Fitting a nanobody to the strands of a glyoxalase

The site on this glyoxalase from Actinomycetes poses a problem of mixed chemistry. It is built mostly of β-strands, where aliphatic side chains and tyrosines lie among acidic and basic groups. A binder must cover the nonpolar patches without leaving nearby charges short of water or partners. All the structures and binding effects described here come from computation, and none from measurement.

The target sequence is: MFKTVLTVVEDLAAAKAAWSAILGDPSTDSPYYVGWTDGDHEVGLTPVQDPADKGSVAYWHTSDIDAAMSGVVDAGGSRVKEPQDVGGGRLVAVVADPEGNRIGLIQDPA

The starting nanobody is: QVQLVESGGGLVQAGDSLRLSCAASGRTDSDYNLGWFRQALGKEREFVAVINLLFELTYYTDSVKGRFTISRDNAKNTVYLQMNSLKPEDTAVYYCARSTGRDLEGIPDPEAYNYWGQGTQVTVSS

Predicted complex (target, then binder):
């Protein structure tokens, strides 16, 4: 299930204006993060720190992060970030499809 | 239930480097921010750097960009602040903090942080 789209941008003010035209006023508006929430889902903007992070990543819940990552690799994709426990037993990883588009994965503890 | 313990402070000369560590213990929730704040004598506590655990994204106050690097070691539940090219104005007690919220909203606001270490003194002589 979809959780969040995070978009890392060079010009936060310009991105905020563009997204506000669609989503209205942000629910969070700070120098480091501009966000819109709808229930448990979120769209977020954040300024780039590392150019390699620029762009959008959609984060999806999975019940088996290792199986999901292996399936993407079997389909010709790659592992970008290995699973890491980000606290409370939640695992987060990033894969890429064969064209390099990033996909975020989240596994909550059972 | 969360305890934060800073280490690595000290007295150095301008231009030197120091690495601060913040070890966390106790049960933690996911998606939180871990950061560093500092307080110079007679001043308000100010934001220095933070790492968001969900996205592994880092943010810095302008005066330390390019000189300080925040990082973490997930296996040890430890956050580091590498401080290069130190200046006398970096002199302060440095505090490690963990946010109560799980998003990026509260990054610069000390009121968004509910777990704090005891602080470690960094003194930079000219």
């Amino acid at each position: 299930m979809f959780k969040t789209v995070l978009t890392v941008v060079e010009d936060l003010a310009a991105a905020k204006a563009a997204w506000s035209a669609i989503l209205g006023d942000p629910s969070t508006d700070s120098p480091y993060y501009v966000g819109w929430t709808d229930g448990d889902h979120e769209v977020g903007l954040t300024p780039v720190q590392d150019p390699a992070d620029k762009g959008s990543v959609a984060y999806w819940h999975t019940s088996d992060i290792d199986a999901a990552m292996s399936g993407v690799v079997d389909a010709g994709g790659s592992r970008v970030k290995e699973p890491q426990d980000v606290g409370g037993g939640r695992l987060v990883a990033v894969v890429a499809d064969p064209e390099g588009n990033r996909i975020g994965l989240i596994q909550d503890p059972a | 239930q969360v305890q934060l313990v800073e280490s690595g402070g000290g007295l150095v000369q301008a231009g030197d480097s120091l690495r601060l560590s913040c070890a966390a213990s106790g049960r933690t929730d996911s998606d939180y921010n871990l950061g560093w704040f500092r307080q110079a004598l007679g001043k308000e506590r100010e934001f220095v750097a933070v790492i968001n655990l969900l996205f592994e994204l880092t943010y810095y106050t302008d005066s330390v960009k390019g000189r300080f690097t925040i990082s973490r070691d997930n296996a040890k539940n430890t956050v580091y602040l590498q401080m290069n090219s130190l200046k006398p104005e970096d002199t302060a007690v440095y505090y490690c903090a963990r946010s109560t919220g799980r998003d990026l909203e509260g990054i610069p606001d000390p009121e968004a942080y509910n777990y704090w270490g005891q602080g470690t003194q960094v003194t930079v002589s000219s």

Residues are numbered sequentially along each chain, not by an antibody scheme. The nanobody begins with CDR2 against the target's strands, CDR1 beside target G88, and CDR3 and part of the framework around target Y32 and Y33. All mutations are in the binder. Each variant is made from the working design, the best so far, and replaces it only if predicted to bind better.

The first variant combines L53Y, F55I and E56L in CDR2. L53 rests on target V86, F55 lies against target L6 and Y59, and E56 forms a salt bridge with target K81. The bottom line is poorer predicted binding. No reliable pose emerges, so new contacts are unknown. Losing both an aromatic ring and a charge pair is a plausible cause.

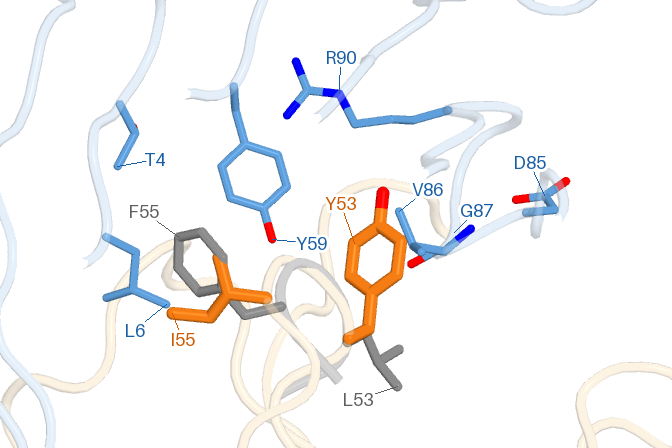
F55I and L53Y laid onto the earlier pose near target L6, Y59 and V86, with old side chains gray, new ones orange and target residues blue. Only one of the repeated predictions is pictured each time, with dashes for its possible hydrogen bonds; the text counts only contacts that most of the models share.

Next come F55R, L57P and Y59H, also in CDR2. F55 covers target L6 and Y59, L57 leans on target D53, and binder Y59 touches target Y32 and hydrogen-bonds to target T46. Relative to the working design, predicted binding deteriorates. The complex again cannot be placed with confidence. Arginine may suit the nonpolar patch poorly, and proline may distort the loop.

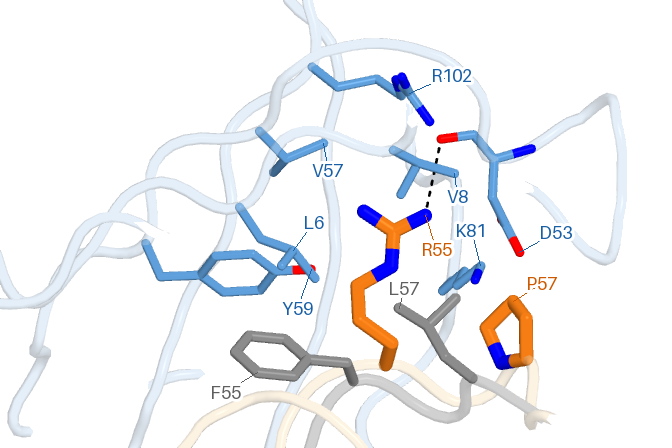
F55R and L57P with target L6, V8, D53 and Y59.

L54R and L57V replace the CDR2 leucines that contact target I106 and D53, respectively. In this model, the pair appears to leave the binder worse at binding. The pose is uncertain. A charge beside isoleucine could be costly, though the shorter valine may also contribute.

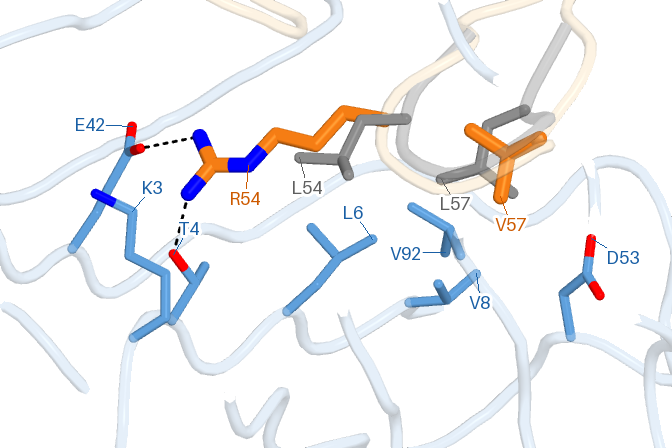
L54R and L57V with target T4, L6, D53 and V92.

Another variant joins T28H and S30R in CDR1 with Y59L. Binder T28 makes a backbone hydrogen bond with target G88, binder S30 grazes target G87 and G88, and binder Y59 engages target Y32 and T46. On balance, predicted binding is about the same, and the starting design stays. H28 has no stable contact, while R30 pairs with target D108 but nears the like-charged target R90. L59 keeps only target Y32, and binder L57 now reaches target T46. Gains and losses may cancel.

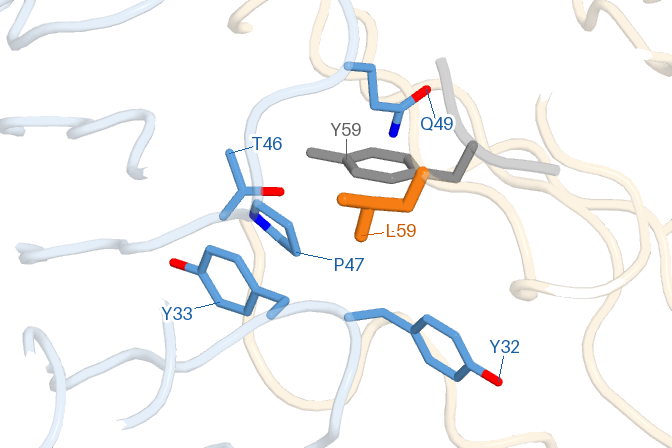
Y59L with target Y32, Y33, T46 and Q49.

E105G removes a CDR3 side chain that lies against target T28 and hydrogen-bonds to it. Predicted binding improves, and this becomes the working design. Glycine only brushes the target, but binder R102 gains a salt bridge with target E42, and binder D103 no longer sits close to that acid. Some contacts are lost elsewhere. A more flexible, less negative loop probably settles more comfortably beside target E42.

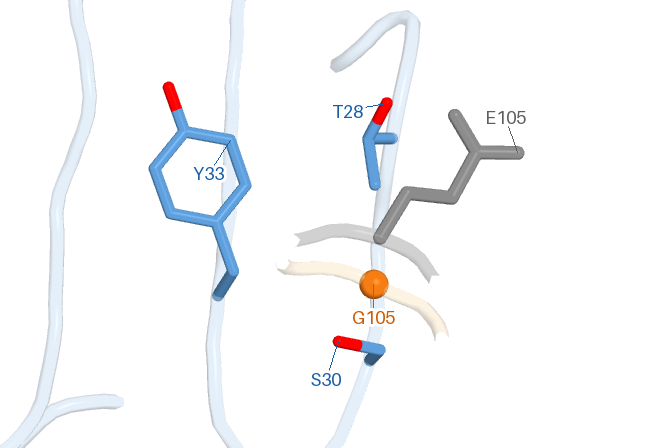
E105G with target T28, S30 and Y33.

L53I exchanges the CDR2 leucine on target V86 for its isomer. The model suggests that this leaves a weaker binder. Isoleucine still touches target V86, so the contacts do not explain the loss. Branching nearer the backbone may fit the loop less well.

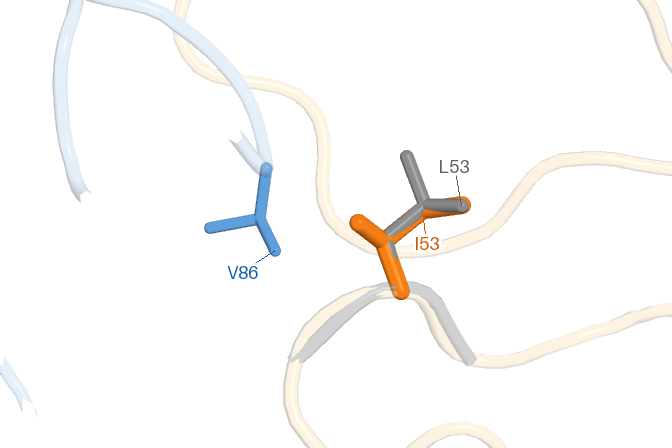
L53I with target V86.

F55Y and L104M come together. F55 now lies on target T4, L6 and Y59, and L104 in CDR3 rests on target Y33. The result is better predicted binding, and both mutations are carried forward. Y55 keeps target L6 and Y59 and adds a hydrogen bond with target K81 involving backbone. M104 stays on target Y33, and framework N74 regains a hydrogen bond to target Q84. Tyrosine may suit a nonpolar patch with a polar rim, and methionine may adapt well to a ring, but their shares cannot be separated.

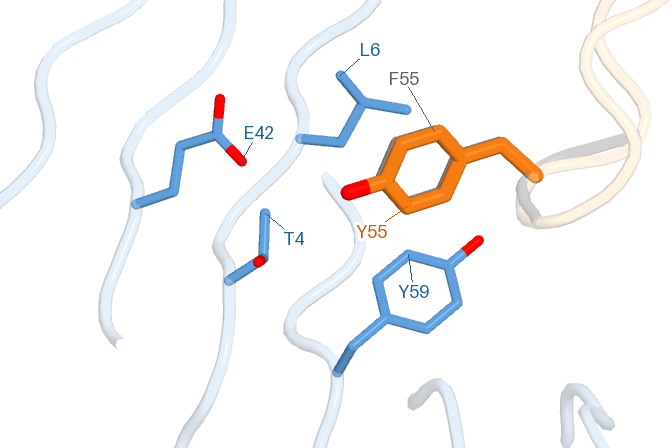
F55Y with target T4, L6, E42 and Y59.

D103F alters a CDR3 residue with no lasting target contact. Compared with the working design, predicted binding declines. F103 lies against target E42, while binder Y55 shifts toward target T4, and the contacts with target K81, D53 and Q84 disappear. A ring is a poor partner for a carboxylate and may push the binder out of position.

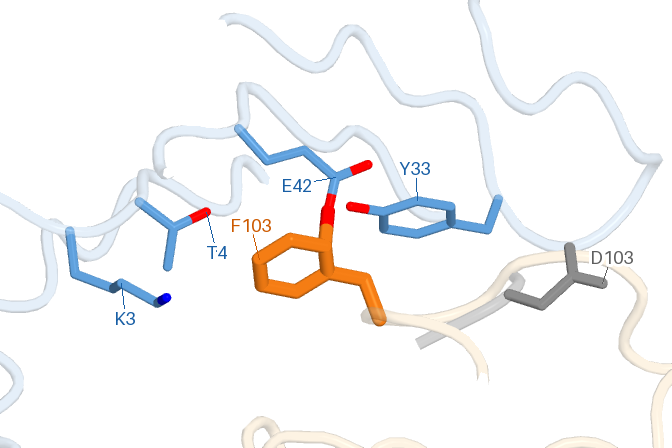
D103F with target K3, T4, Y33 and E42, the old binder laid onto the new pose.

L57V, M104L and P108L change residues that touch target D53, Y33 and Y32, respectively. In this model, they appear to leave the binder far worse at binding. No trustworthy pose results. Proline may have held CDR3 in shape, although L57V has now appeared in two weaker variants and is also suspect.

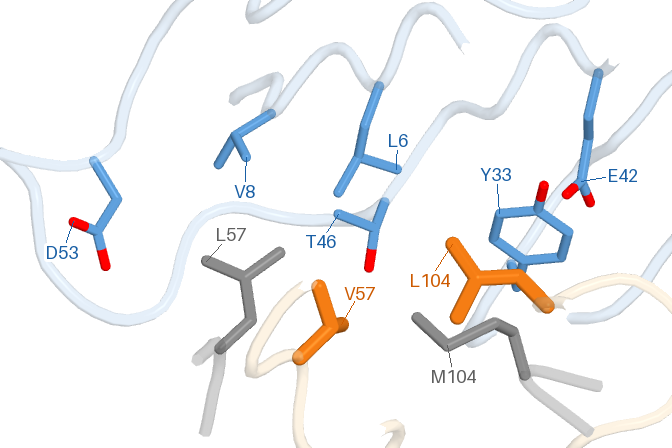
M104L and L57V with target L6, Y33, T46 and D53.

S30G, T58S and M104P span all three CDRs. Binder S30 touches target G87, T58 skims target Q49, and M104 rests on target Y33. The net effect on predicted binding is negligible, and the mutations are not kept. G30 loses its contact, S58 still skims, and P104 holds target Y33. Binder Y32 gains a hydrogen bond to target R90 as binder Y55 loses its bond to target K81, perhaps an even trade.

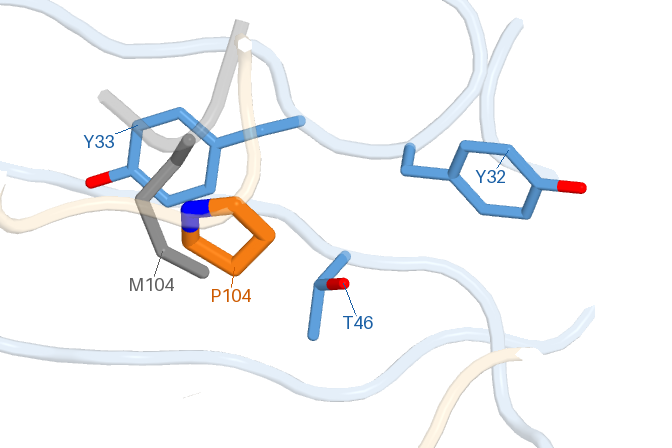
M104P with target Y32, Y33 and T46.

Y55F and M104F put phenylalanine at both positions. Y55 engages target L6, Y59 and K81, and M104 engages target Y33. Against the working design, predicted binding falls sharply. F55 keeps the nonpolar contacts but lacks the hydrogen bond, and F104 reaches target E42 as well as Y33. As with D103F, a ring against this acid accompanies a loss, though the missing hydroxyl may matter too.

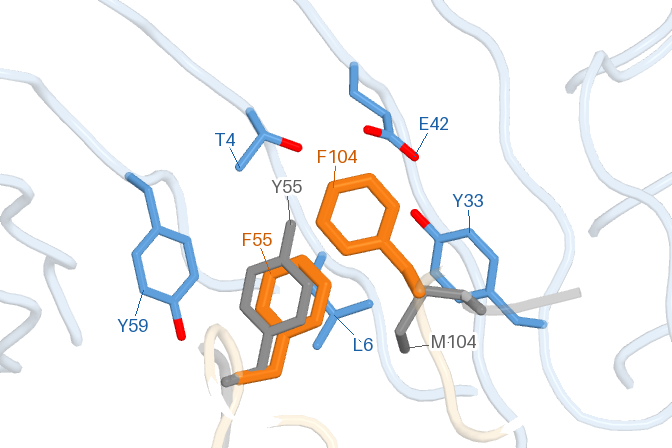
Y55F and M104F with target L6, Y33, E42 and Y59.

Y55D and L57F replace the CDR2 tyrosine on target L6 and Y59 and the leucine on target D53. The model indicates a much weaker binder and offers no dependable pose. Aspartate would put a charge where a ring covered nonpolar surface, and phenylalanine may crowd its neighbors.

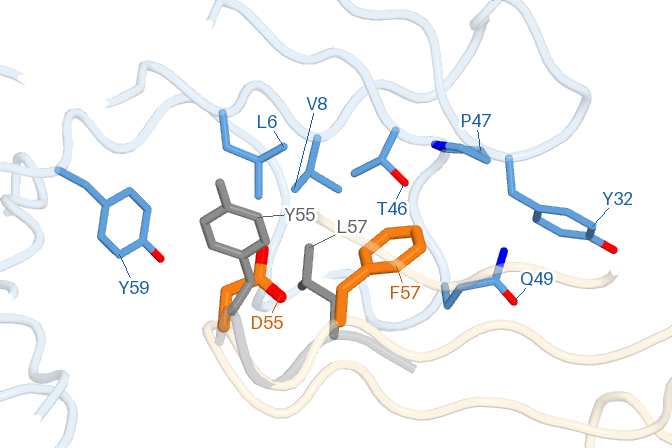
Y55D and L57F laid onto the earlier pose near target L6, V8, T46 and Y59.

Y55W, Y59W and R102F introduce large rings. Binder Y55 covers target L6 and Y59, binder Y59 engages target Y32 and T46, and binder R102 pairs with target E42 while lying near target K3. The bottom line is far poorer predicted binding. The pose is unresolved, so either tryptophan's bulk or the lost salt bridge could be responsible.

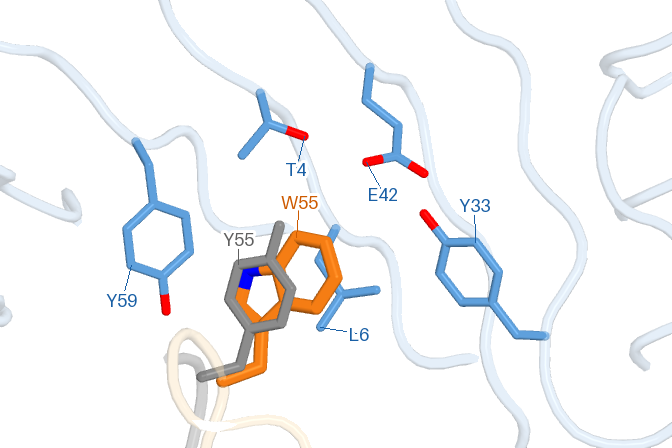
Y55W with target T4, L6, Y33 and Y59.

L34A, L54F and E56Q follow. L34 in CDR1 has no regular target contact, L54 by now only grazes target V86, R90 and V92, and E56 lies against target K81. Predicted binding improves greatly, and all three enter the working design. F54 spreads across target T4, Y59, R90, V92 and I106, Q56 meets target Q84, and A34 remains out of contact. In CDR1, binder T28 reaches target G87, and D31 touches target R90 and makes a backbone hydrogen bond with target V86. Binder Y55 loses its bond to target K81. The new ring probably fills a hollow that leucine left open, although no variant isolates its effect.

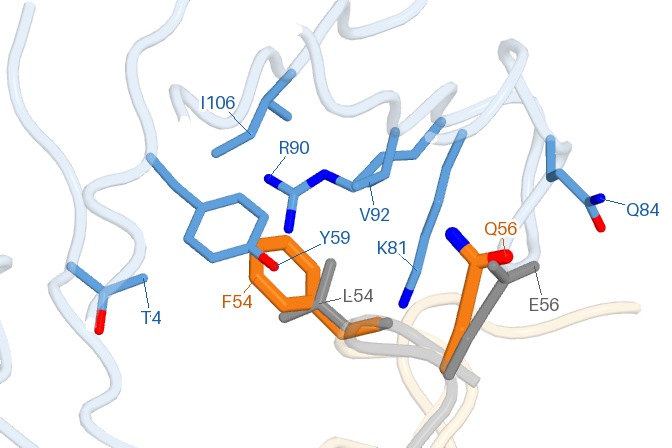
L54F and E56Q with target T4, Y59, Q84, R90, V92 and I106.

S30G and M104L alter the serine now touching target G87 and R90 and the methionine on target Y33. In this model, the pair appears to weaken binding. L104 keeps target Y33 and adds L6, but G30 makes only glancing contact, and binder T28 and D31 lose their new contacts. S30G was part of a neutral variant earlier, so serine may matter more once CDR1 lies close to the target.

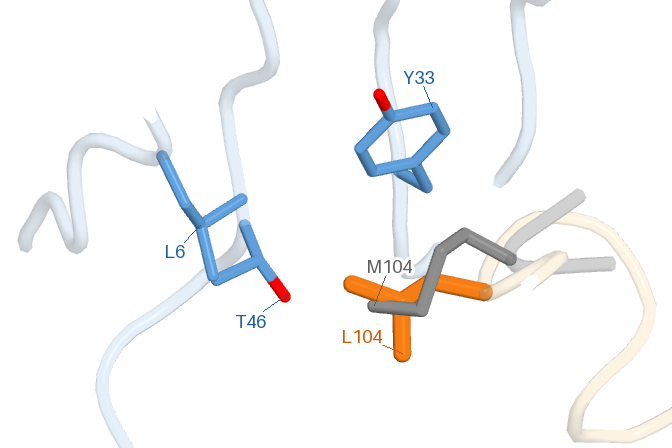
M104L with target L6, Y33 and T46.

S30P and F54Y change that same serine and the ring lying between target T4, Y59, R90, V92 and I106. The outcome is much poorer predicted binding. P30 touches only target G87, Y54 retains only target R90 and I106, and binder D31 loses its salt bridge with target R90. The hollow may have no room for a hydroxyl, or proline may misalign CDR1.

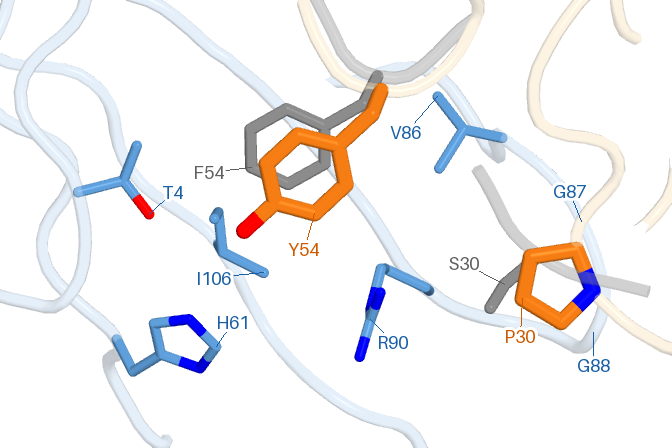
F54Y and S30P with target T4, V86, G87, R90 and I106.

F54V and T58N replace the ring in that hollow and the threonine skimming target Q49. Relative to the working design, predicted binding deteriorates greatly. N58 skims just as threonine did, but V54 scarcely reaches target V86 and V92, and several CDR1 contacts vanish. Valine is probably too short to fill the space.

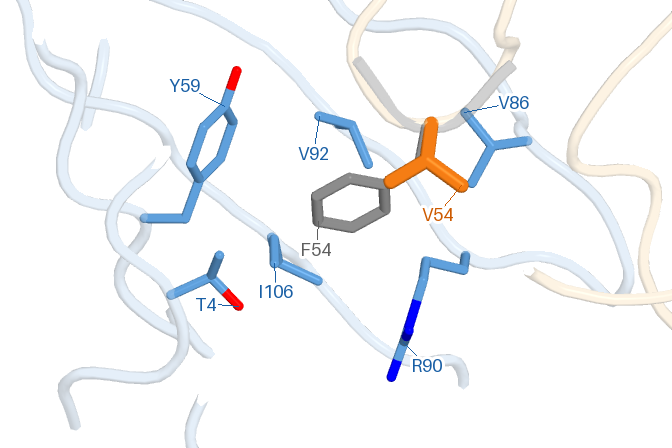
F54V with target T4, Y59, V86, R90, V92 and I106.

The best design overall carries L34A, L54F, F55Y, E56Q, L104M and E105G. It has a confidently modelled interface and is predicted to bind far better than the start.

Its sequence is: QVQLVESGGGLVQAGDSLRLSCAASGRTDSDYNAGWFRQALGKEREFVAVINLFYQLTYYTDSVKGRFTISRDNAKNTVYLQMNSLKPEDTAVYYCARSTGRDMGGIPDPEAYNYWGQGTQVTVSS

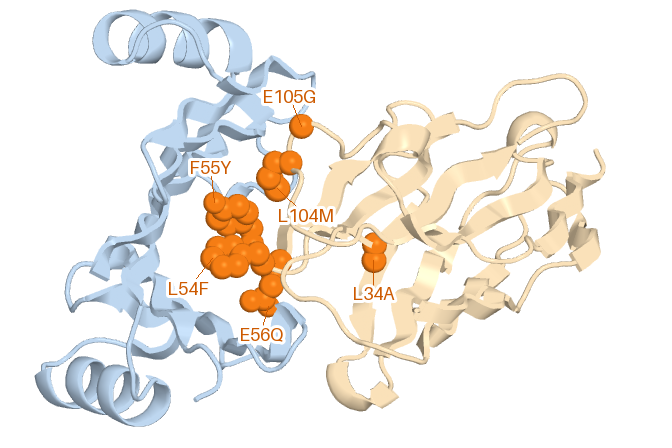
The whole final complex, with the target pale blue, the binder pale orange and side chains that differ from the start as orange spheres.

The predictions favor an interface centered on two CDR2 rings: phenylalanine at binder position 54, against target V92, I106 and their neighbors, and tyrosine at 55, over target L6 and Y59 with a hydrogen bond to target T4. Around them, the favored binder has leucine at 53 on target V86, glutamine at 56 on target Q84 and leucine at 57 on target D53. Binder F47, Y59, I107 and P108 surround target Y32. In CDR1, a small polar residue at 30 and aspartate at 31 meet target R90. In CDR3, the predictions favor arginine at 102 for target E42, methionine at 104 on target Y33 and glycine at 105.

They disfavor isoleucine at binder position 53 and phenylalanine at 103, each tested alone. Less certainly, because other mutations came with them, they argue against charges or short branched side chains at 54 and 55, tyrosine at 54, tryptophan at 55, replacing the leucine at 57, and a ring at 104 that presses on target E42.